# Designing a minibinder for a bacterial MIP18 family-like protein

The target was a bacterial MIP18 family-like domain-containing protein.

Target sequence: MSGKPYKMNSNNLKEKIMETLHKVIDPETGIDVVSMGLIKKLEVTDDEKVELIFSPSMPTCPLGFKLAFDIRNAISQVEGVRQIDMQVTDFIYADKLNQILSEVDRTL

Starting binder: SSEEELEKIVEEVEEVVEKVKEAEEDKDASLEELYKLLDEAEYILYEFIQQGLPNEENEDVFDEILKLIKIVMILIQKAN

The predicted pose of the binder on its target:
């Protein structure tokens, strides 16, 4: 028998994160980033670290930076989130964007 | 013209830089003020990208806008 919680805080926190991500709207489509399928991975670990992969709809999406920042900032406002590990993929500026996100996360 | 559009972006960047410097010095800048600055910087970045991709002649402007966004995001985290 494992003492690991698997239906406790991490599931509840994941649901809250999904709720807030449904409020992040791509202004060109008017559709939230979750319904558009832009969140390729969302997991919450036992220590309340959020692991997330975001891919903009196109490699050259002019909103790629803005959406990534909006997603990250929405998650950071959810009570209980201790750390965010966000990776951007399928974007021509992924390296620059991931560097910025990494630096912001390290200052907490 | 694309030259005129870049000049306007540079002016917008300079204005936001001054506001961010004031927010750093103030240390009492509200979350509302910081989120407004973030919105301004993100919109400038959107405008920049809409004109075309960065090149050797304007990559410094691109990097400056990204640096500005990073600074404001760090300020927001510290204010929380």
């Amino acid at each position: 028998m494992s003492g690991k919680p698997y239906k406790m805080n991490s599931n509840n926190l994941k649901e809250k994160i999904m709720e807030t991500l449904h409020k992040v709207i791509d202004p060109e489509t008017g559709i939230d980033v979750v319904s558009m399928g832009l969140i390729k991975k969302l997991e919450v670990t036992d220590d309340e670290k959020v692991e997330l992969i975001f891919s903009p709809s196109m490699p050259t999406c002019p909103l790629g930076f803005k959406l990534a920042f909006d997603i990250r900032n929405a998650i950071s406002q959810v009570e209980g989130v201790r750390q965010i590990d966000m990776q951007v993929t399928d974007f021509i500026y992924a390296d620059k964007l991931n560097q910025i996100l990494s630096e912001v996360d390290r200052t907490l | 013209s694309s030259e005129e559009e870049l000049e306007k972006i540079v002016e917008e960047v300079e204005e936001v830089v001054e506001k961010v410097k004031e927010a750093e010095e103030d240390k009492d800048a509200s979350l509302e003020e910081l989120y407004k600055l973030l919105d301004e910087a993100e919109y400038i970045l959107y405008e920049f990208i809409q004109q075309g991709l960065p090149n050797e002649e304007n990559e410094d402007v691109f990097d400056e806008i990204l640096k500005l966004i990073k600074i404001v995001m760090i300020l927001i985290q510290k204010a929380n």

All structures and binding effects described here were computed, and would need to be confirmed by experiment.

## Helix 2 and its surroundings

The first design changed L to I at position 38 of the binder. Per the model, binding moved neither up nor down, and the starting sequence remained the incumbent, the best design so far. Both side chains only grazed target N73 from helix 2, and binder I74 lost its contact with target V104 at no apparent cost.

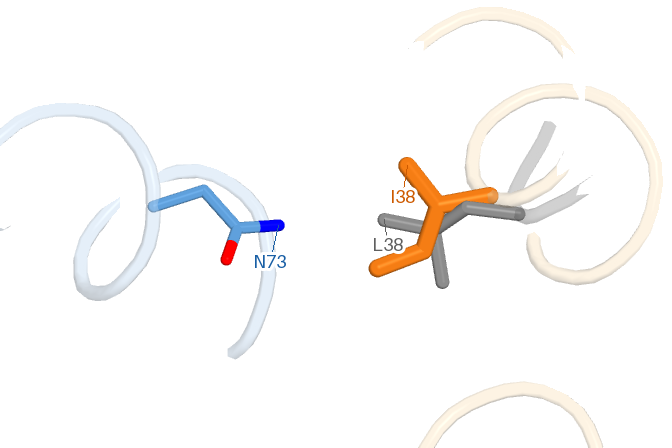
L to I at position 38 beside target N73, with the old side chain gray, the new one orange and target residues blue. Dashes in these pictures mark polar contacts in a single prediction; the description keeps to bonds found in a majority of the models.

Relative to the incumbent, changing E to R at position 42, F to R at 62 and I to Y at 74 made the predicted interaction far weaker. The variant could not be placed reliably, so its contacts were unknown. Binder F62 had nestled against target F65, Y93 and K96, a site probably ill suited to arginine's positive charge, but no change was isolated.

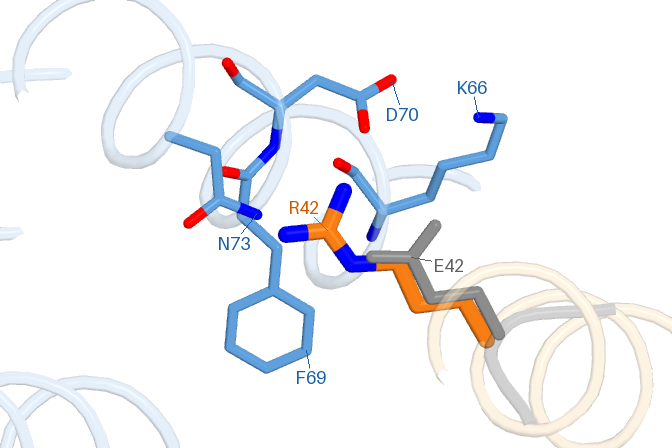
E to R at position 42, overlaid on the earlier design's pose near target K66, F69, D70 and N73.

Next, L to R at position 31 was examined. Predicted binding was enhanced, and this design became the incumbent. Neither residue made steady contact from this helix 2 site, suggesting an indirect effect: elsewhere, binder I49 reached target Y93 and binder E59 formed a salt bridge with target K96.

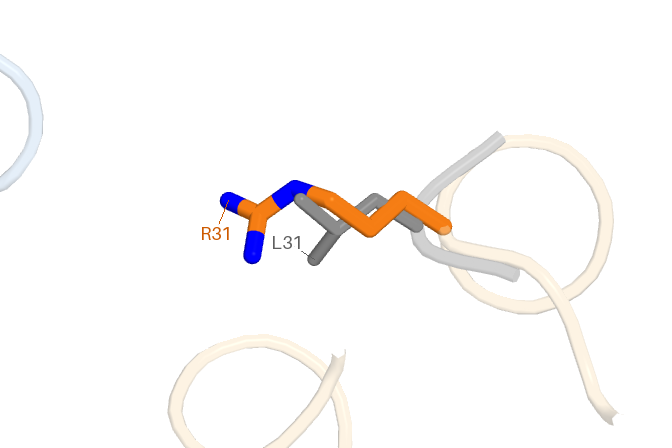
L to R at position 31, with no target residue near enough to draw.

After changes of E to K at position 32, E to T at 42 and Y to H at 43, modelled binding moved sharply downward. Positions 32 and 43 had no steady target contact before or after, and T42 met target F69 as the glutamate had. The newly gained I49 and E59 contacts disappeared, as did that of binder I74 with target T107, but the local contacts did not explain why.

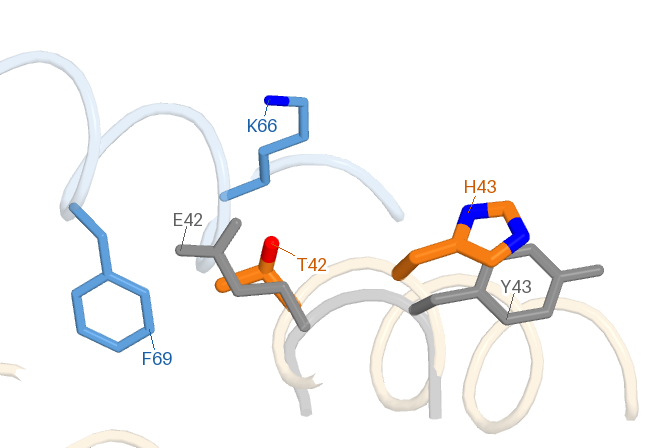
E to T at position 42 and Y to H at 43, with target K66 and F69.

Changing P to A at position 54 made the predicted interaction neither stronger nor weaker, and the incumbent stayed. This loop proline had rested against target Y93, which the smaller alanine scarcely reached, so the contact appeared dispensable.

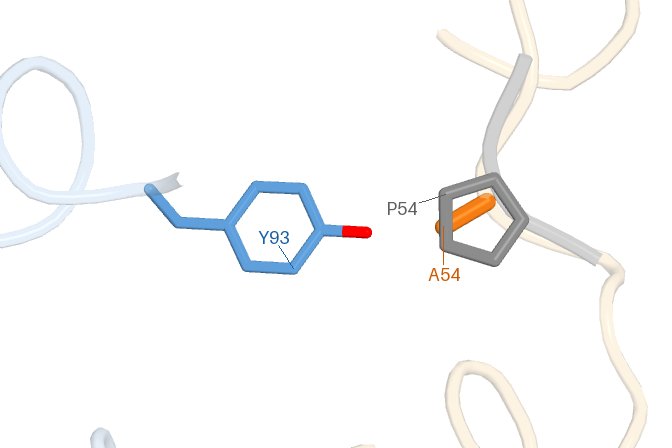
P to A at position 54, beside target Y93.

The next design combined L to I at position 6, L to Y at 38 and P to A at 54. Computed binding was enhanced, and all three changes were carried forward. Where leucine had only brushed target N73, Y38 lay against target F69 and hydrogen-bonded to target D70, including its backbone. Binder L66 also gained contact with target F69, and binder M73 with target R72 and N73. Tyrosine's longer reach and hydroxyl offered the likeliest explanation, since position 6 lay outside the interface and A54 alone had been neutral, although Y38 was never tested by itself.

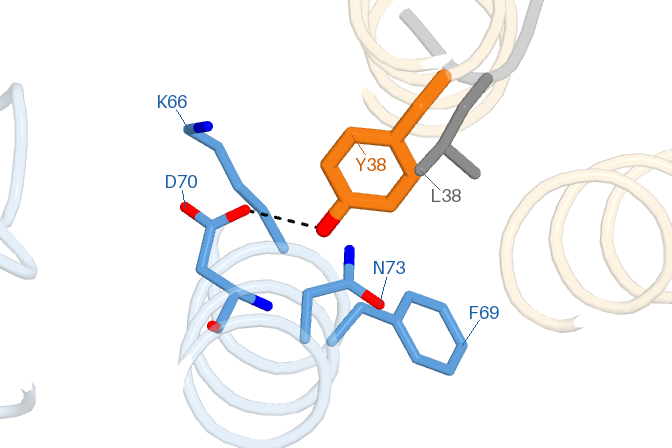
L to Y at position 38, among target K66, F69, D70 and N73.

## The face formed by helices 2 and 3

With E to D at position 42, I to E at 69 and K to L at 70, modelled binding moved downward from the new incumbent. Binder D42 paired with target K66 but lay near the like charge of target D70. On helix 3, E69 put a carboxylate against the nonpolar target F69, while L70 kept the lysine's packing but lost its salt bridge to target E103. Any of these could have contributed.

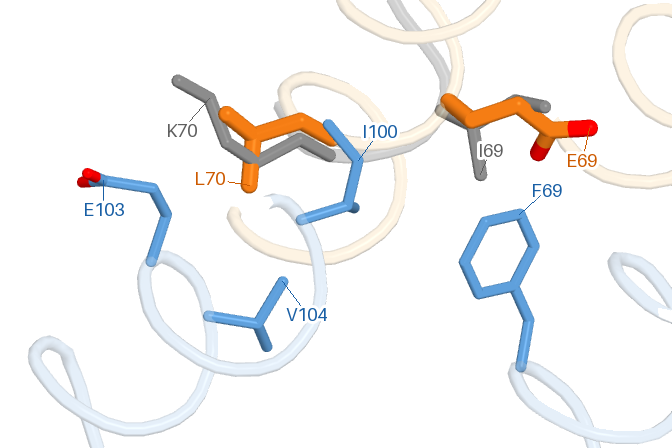
K to L at position 70 and I to E at 69, with target F69, I100, E103 and V104.

On its own, K to Y at position 70 made the predicted interaction much weaker. Tyrosine still touched target I100, E103 and V104 but could not form the salt bridge, and binder L66, M73 and Q77 each lost some packing. Lysine probably suited this site because it combined a flexible hydrocarbon stem with a positive tip.

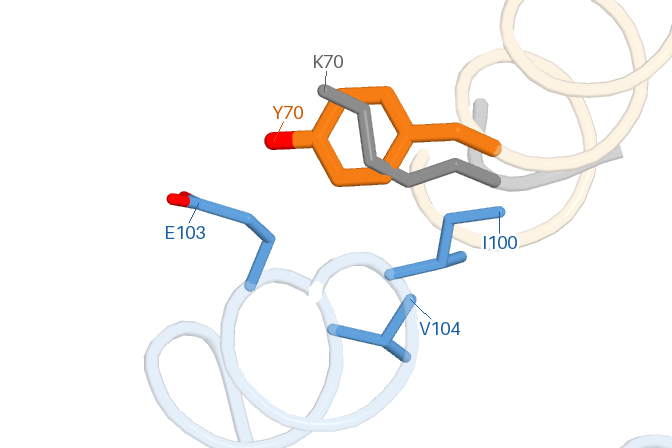
K to Y at position 70, beside target I100, E103 and V104.

Changes of Y to V at position 46, F to W at 62 and I to L at 74 were examined together. Predicted binding was greatly diminished. Binder V46 kept target L63 but traded target P62 for K66, while W62 had the same partners as the phenylalanine. Position 74 shifted from target T107 to V104, and binder Q77 stopped hydrogen-bonding to T107. All the replacements were hydrophobic, so shape may have been the difficulty.

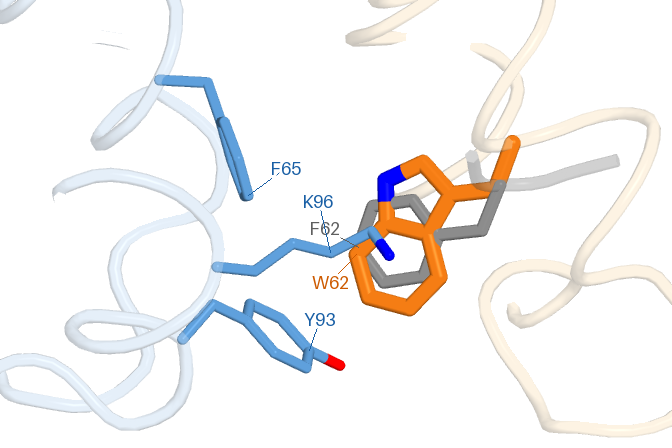
F to W at position 62, among target F65, Y93 and K96.

Per the model, E to K at position 42, M to W at 73 and I to Y at 74 moved binding steeply downward. Binder K42 formed a salt bridge with target D70, but binder Y38 lost its hold on both target D70 and F69. The bulky W73 exchanged target F69, R72 and N73 for V104, and Y74 had no steady partner. The new charge pair apparently could not repay these losses.

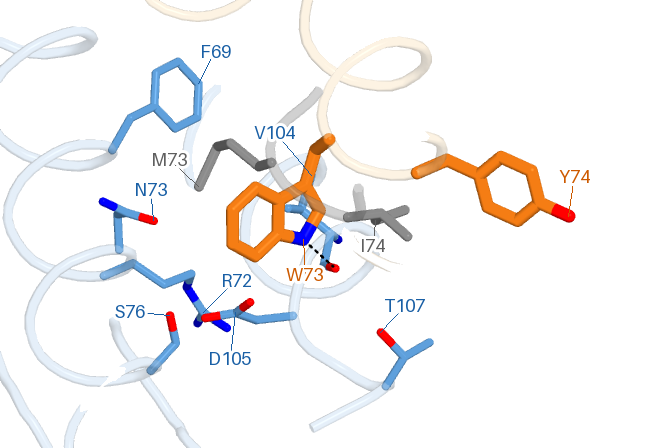
M to W at position 73 and I to Y at 74, with target residues including F69, R72, V104 and T107.

Relative to the incumbent, Y to F at position 35, E to Q at 42 and Q to R at 77 made the computed interaction weaker. Lacking a hydroxyl, binder F35 lost the hydrogen bond to target Q77, while Q42 no longer met target F69. Binder R77 still bonded to target T107, but placed a positive charge beside target R72, formerly a hydrogen-bond partner. Repulsion there was a plausible contributor.

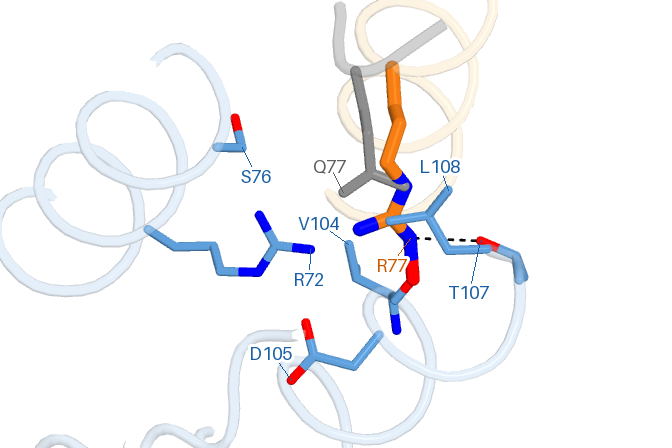
Q to R at position 77, with target residues including R72, V104, T107 and L108.

Another design tested E to N at position 42, Q to Y at 50 and F to Y at 62. Predicted binding was diminished. Binder N42 kept target K66 but lost F69, Y50 only skimmed target P62 as before, and Y62 retained the phenylalanine's neighbours. The cost may have come from burying a hydroxyl at 62, or from packing lost by binder L66 and M73.

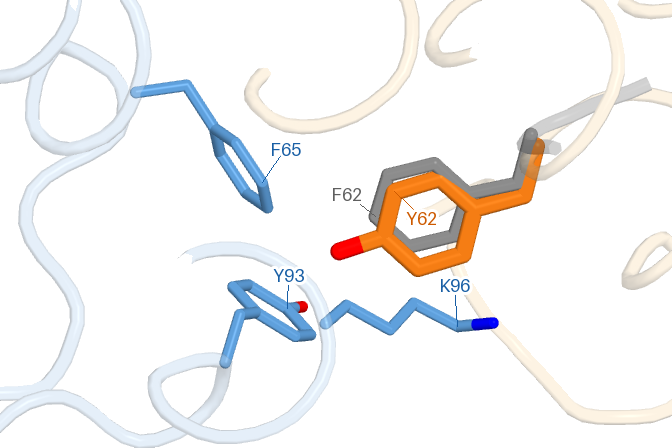
F to Y at position 62, among target F65, Y93 and K96.

## The rim of the interface

After E to T at position 42, Q to N at 51 and K to E at 67, modelled binding moved upward, and this design became the incumbent. The contacts offered little explanation. Binder I49 regained target P62, but T42 only grazed target K66 and F69, where the glutamate had packed. Position 51 remained out of contact, and E67 approached the like charge of target E103. Since T42 had also appeared in a much poorer design, the accompanying residues evidently mattered.

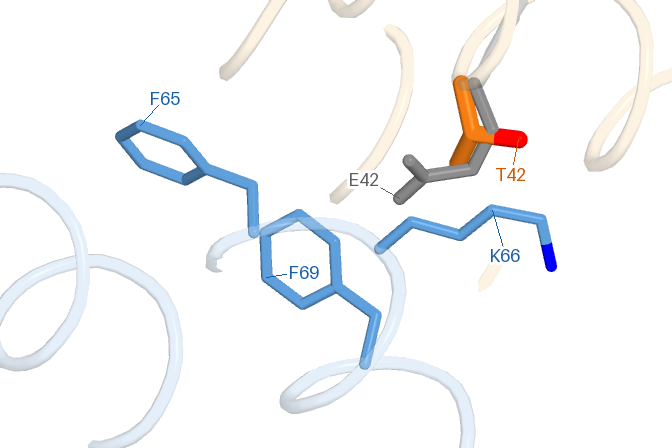
E to T at position 42, near target F65, K66 and F69.

Changing I to L at position 49 left the predicted interaction about as strong as before, and it was not kept. Leucine stayed against target F65 while exchanging target P62 for Y93, apparently an even trade of nonpolar surface.

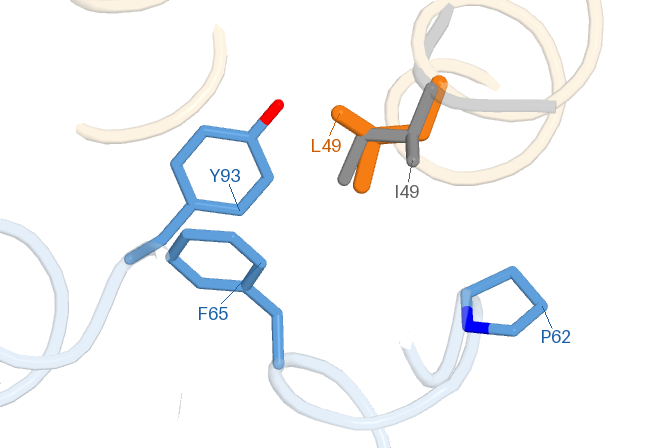
I to L at position 49, with target P62, F65 and Y93.

Next came R to E at position 31, Y to W at 35 and E to H at 59. Computed binding was essentially unaffected, so the incumbent stood. The hydrogen bond that binder R31 now made to target Q77 was lost, as was the salt bridge from position 59 to target K96. Closer packing of W35 against target N73 and a new hydrogen bond from binder Y46 to target E28 may have compensated.

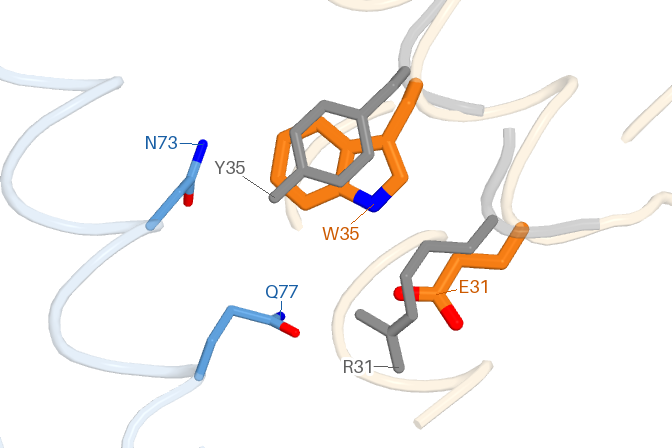
Y to W at position 35 and R to E at 31, near target N73 and Q77.

## The middle of helix 3 and the supporting helices

Per the model, L to F at position 66 moved binding far downward. Leucine had fitted among target F65, F69, K96 and I100. Phenylalanine lost the F69 contact, and binder K70 came away from target I100, suggesting that the larger, rigid ring fitted this hollow poorly.

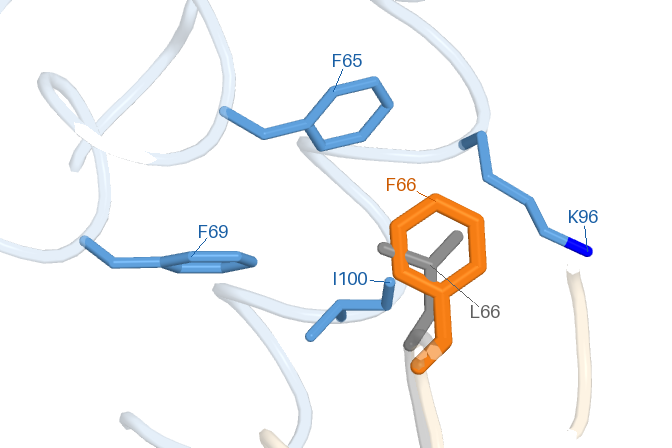
L to F at position 66, among target F65, F69, K96 and I100.

Together, Y to L at position 35, L to M at 66 and I to V at 69 made the predicted interaction weaker. Binder L35 gave up the tyrosine's glancing contacts, and M66 lost target F69, although the smaller V69 still reached it. Thinner packing around that ring was one possible cause.

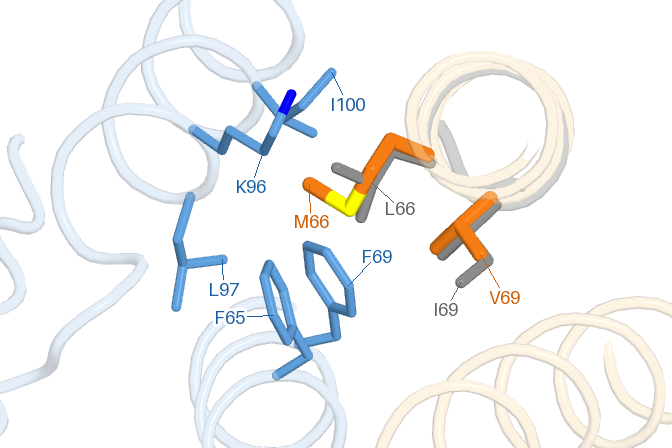
L to M at position 66 and I to V at 69, with target F65, F69, K96, L97 and I100.

The change of E to R at position 11 was then examined. Predicted binding was unaffected, and the incumbent was retained. Neither residue engaged the target from this helix 1 site, which probably explained why reversing the charge mattered so little.

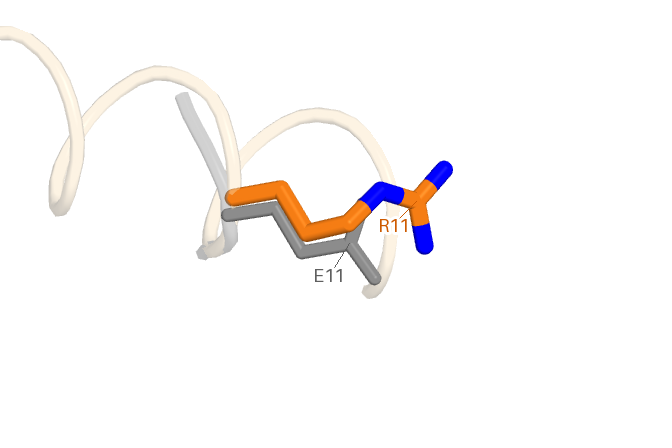
E to R at position 11, with no target residue near enough to draw.

With A to P at position 54, D to S at 63 and L to M at 66, modelled binding moved sharply downward. Proline restored the loop's packing against target Y93, but S63 could not keep the aspartate's salt bridge to target K96, and M66 also lost contact with that lysine. Binder I49 and F62 came away from target F65 and Y93, respectively. A looser grip on this whole patch probably contributed, though no single change could be blamed.

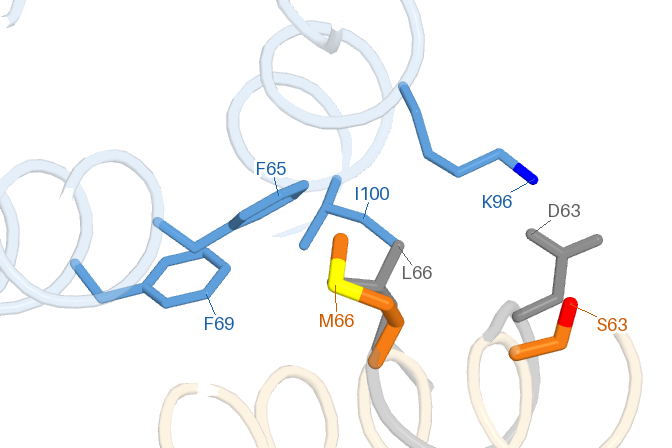
L to M at position 66 and D to S at 63, with target F65, F69, K96 and I100.

## The whole interface

The best design overall was predicted to bind far better than the start. It carried L to I at position 6, L to R at 31, L to Y at 38, E to T at 42, Q to N at 51, P to A at 54 and K to E at 67.

Final binder: SSEEEIEKIVEEVEEVVEKVKEAEEDKDASREELYKLYDEATYILYEFIQNGLANEENEDVFDEILELIKIVMILIQKAN

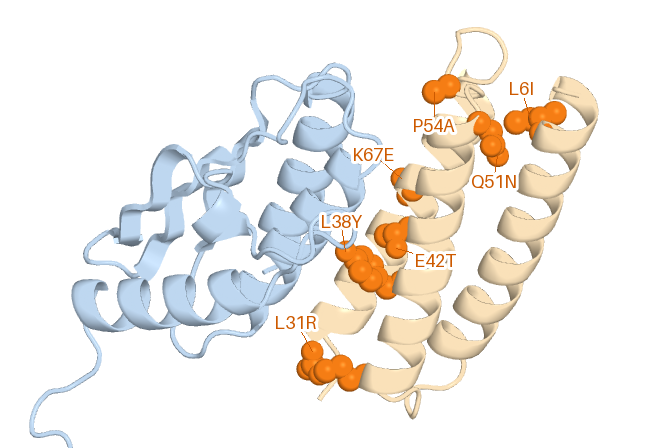
The final complex, with the target pale blue, the binder pale orange and side chains that differ from the start as orange spheres.

The predictions favored a closely fitted nonpolar surface over target F65, F69 and I100, supplied by binder L45, I49, F62, L66, I69 and M73. At its edges, binder Y46 covered target P62 and L63, and binder I74 met target T107. Position 49 accepted either isoleucine or leucine, whereas position 66 strongly preferred leucine to phenylalanine.

Around this core, the predictions favored side chains with matching polar groups: a tyrosine at 38 reaching target F69 and D70, an acid at 63 facing target K96, a lysine at 70 paired with target E103, and a neutral glutamine at 77 bonded to target R72 and T107. Arginine was also preferred to leucine at 31. Of these preferences, only those at 31 and 70 were established by single changes. Positions 11 and 54 tolerated the alternatives tried.

The clearest things to avoid were the aromatic replacements at 66 and 70. With less certainty, because the changes came in groups, the predictions also disfavored charges at 62 or 69, larger rings at 62, 73 or 74, methionine at 66, and a positive charge beside target R72.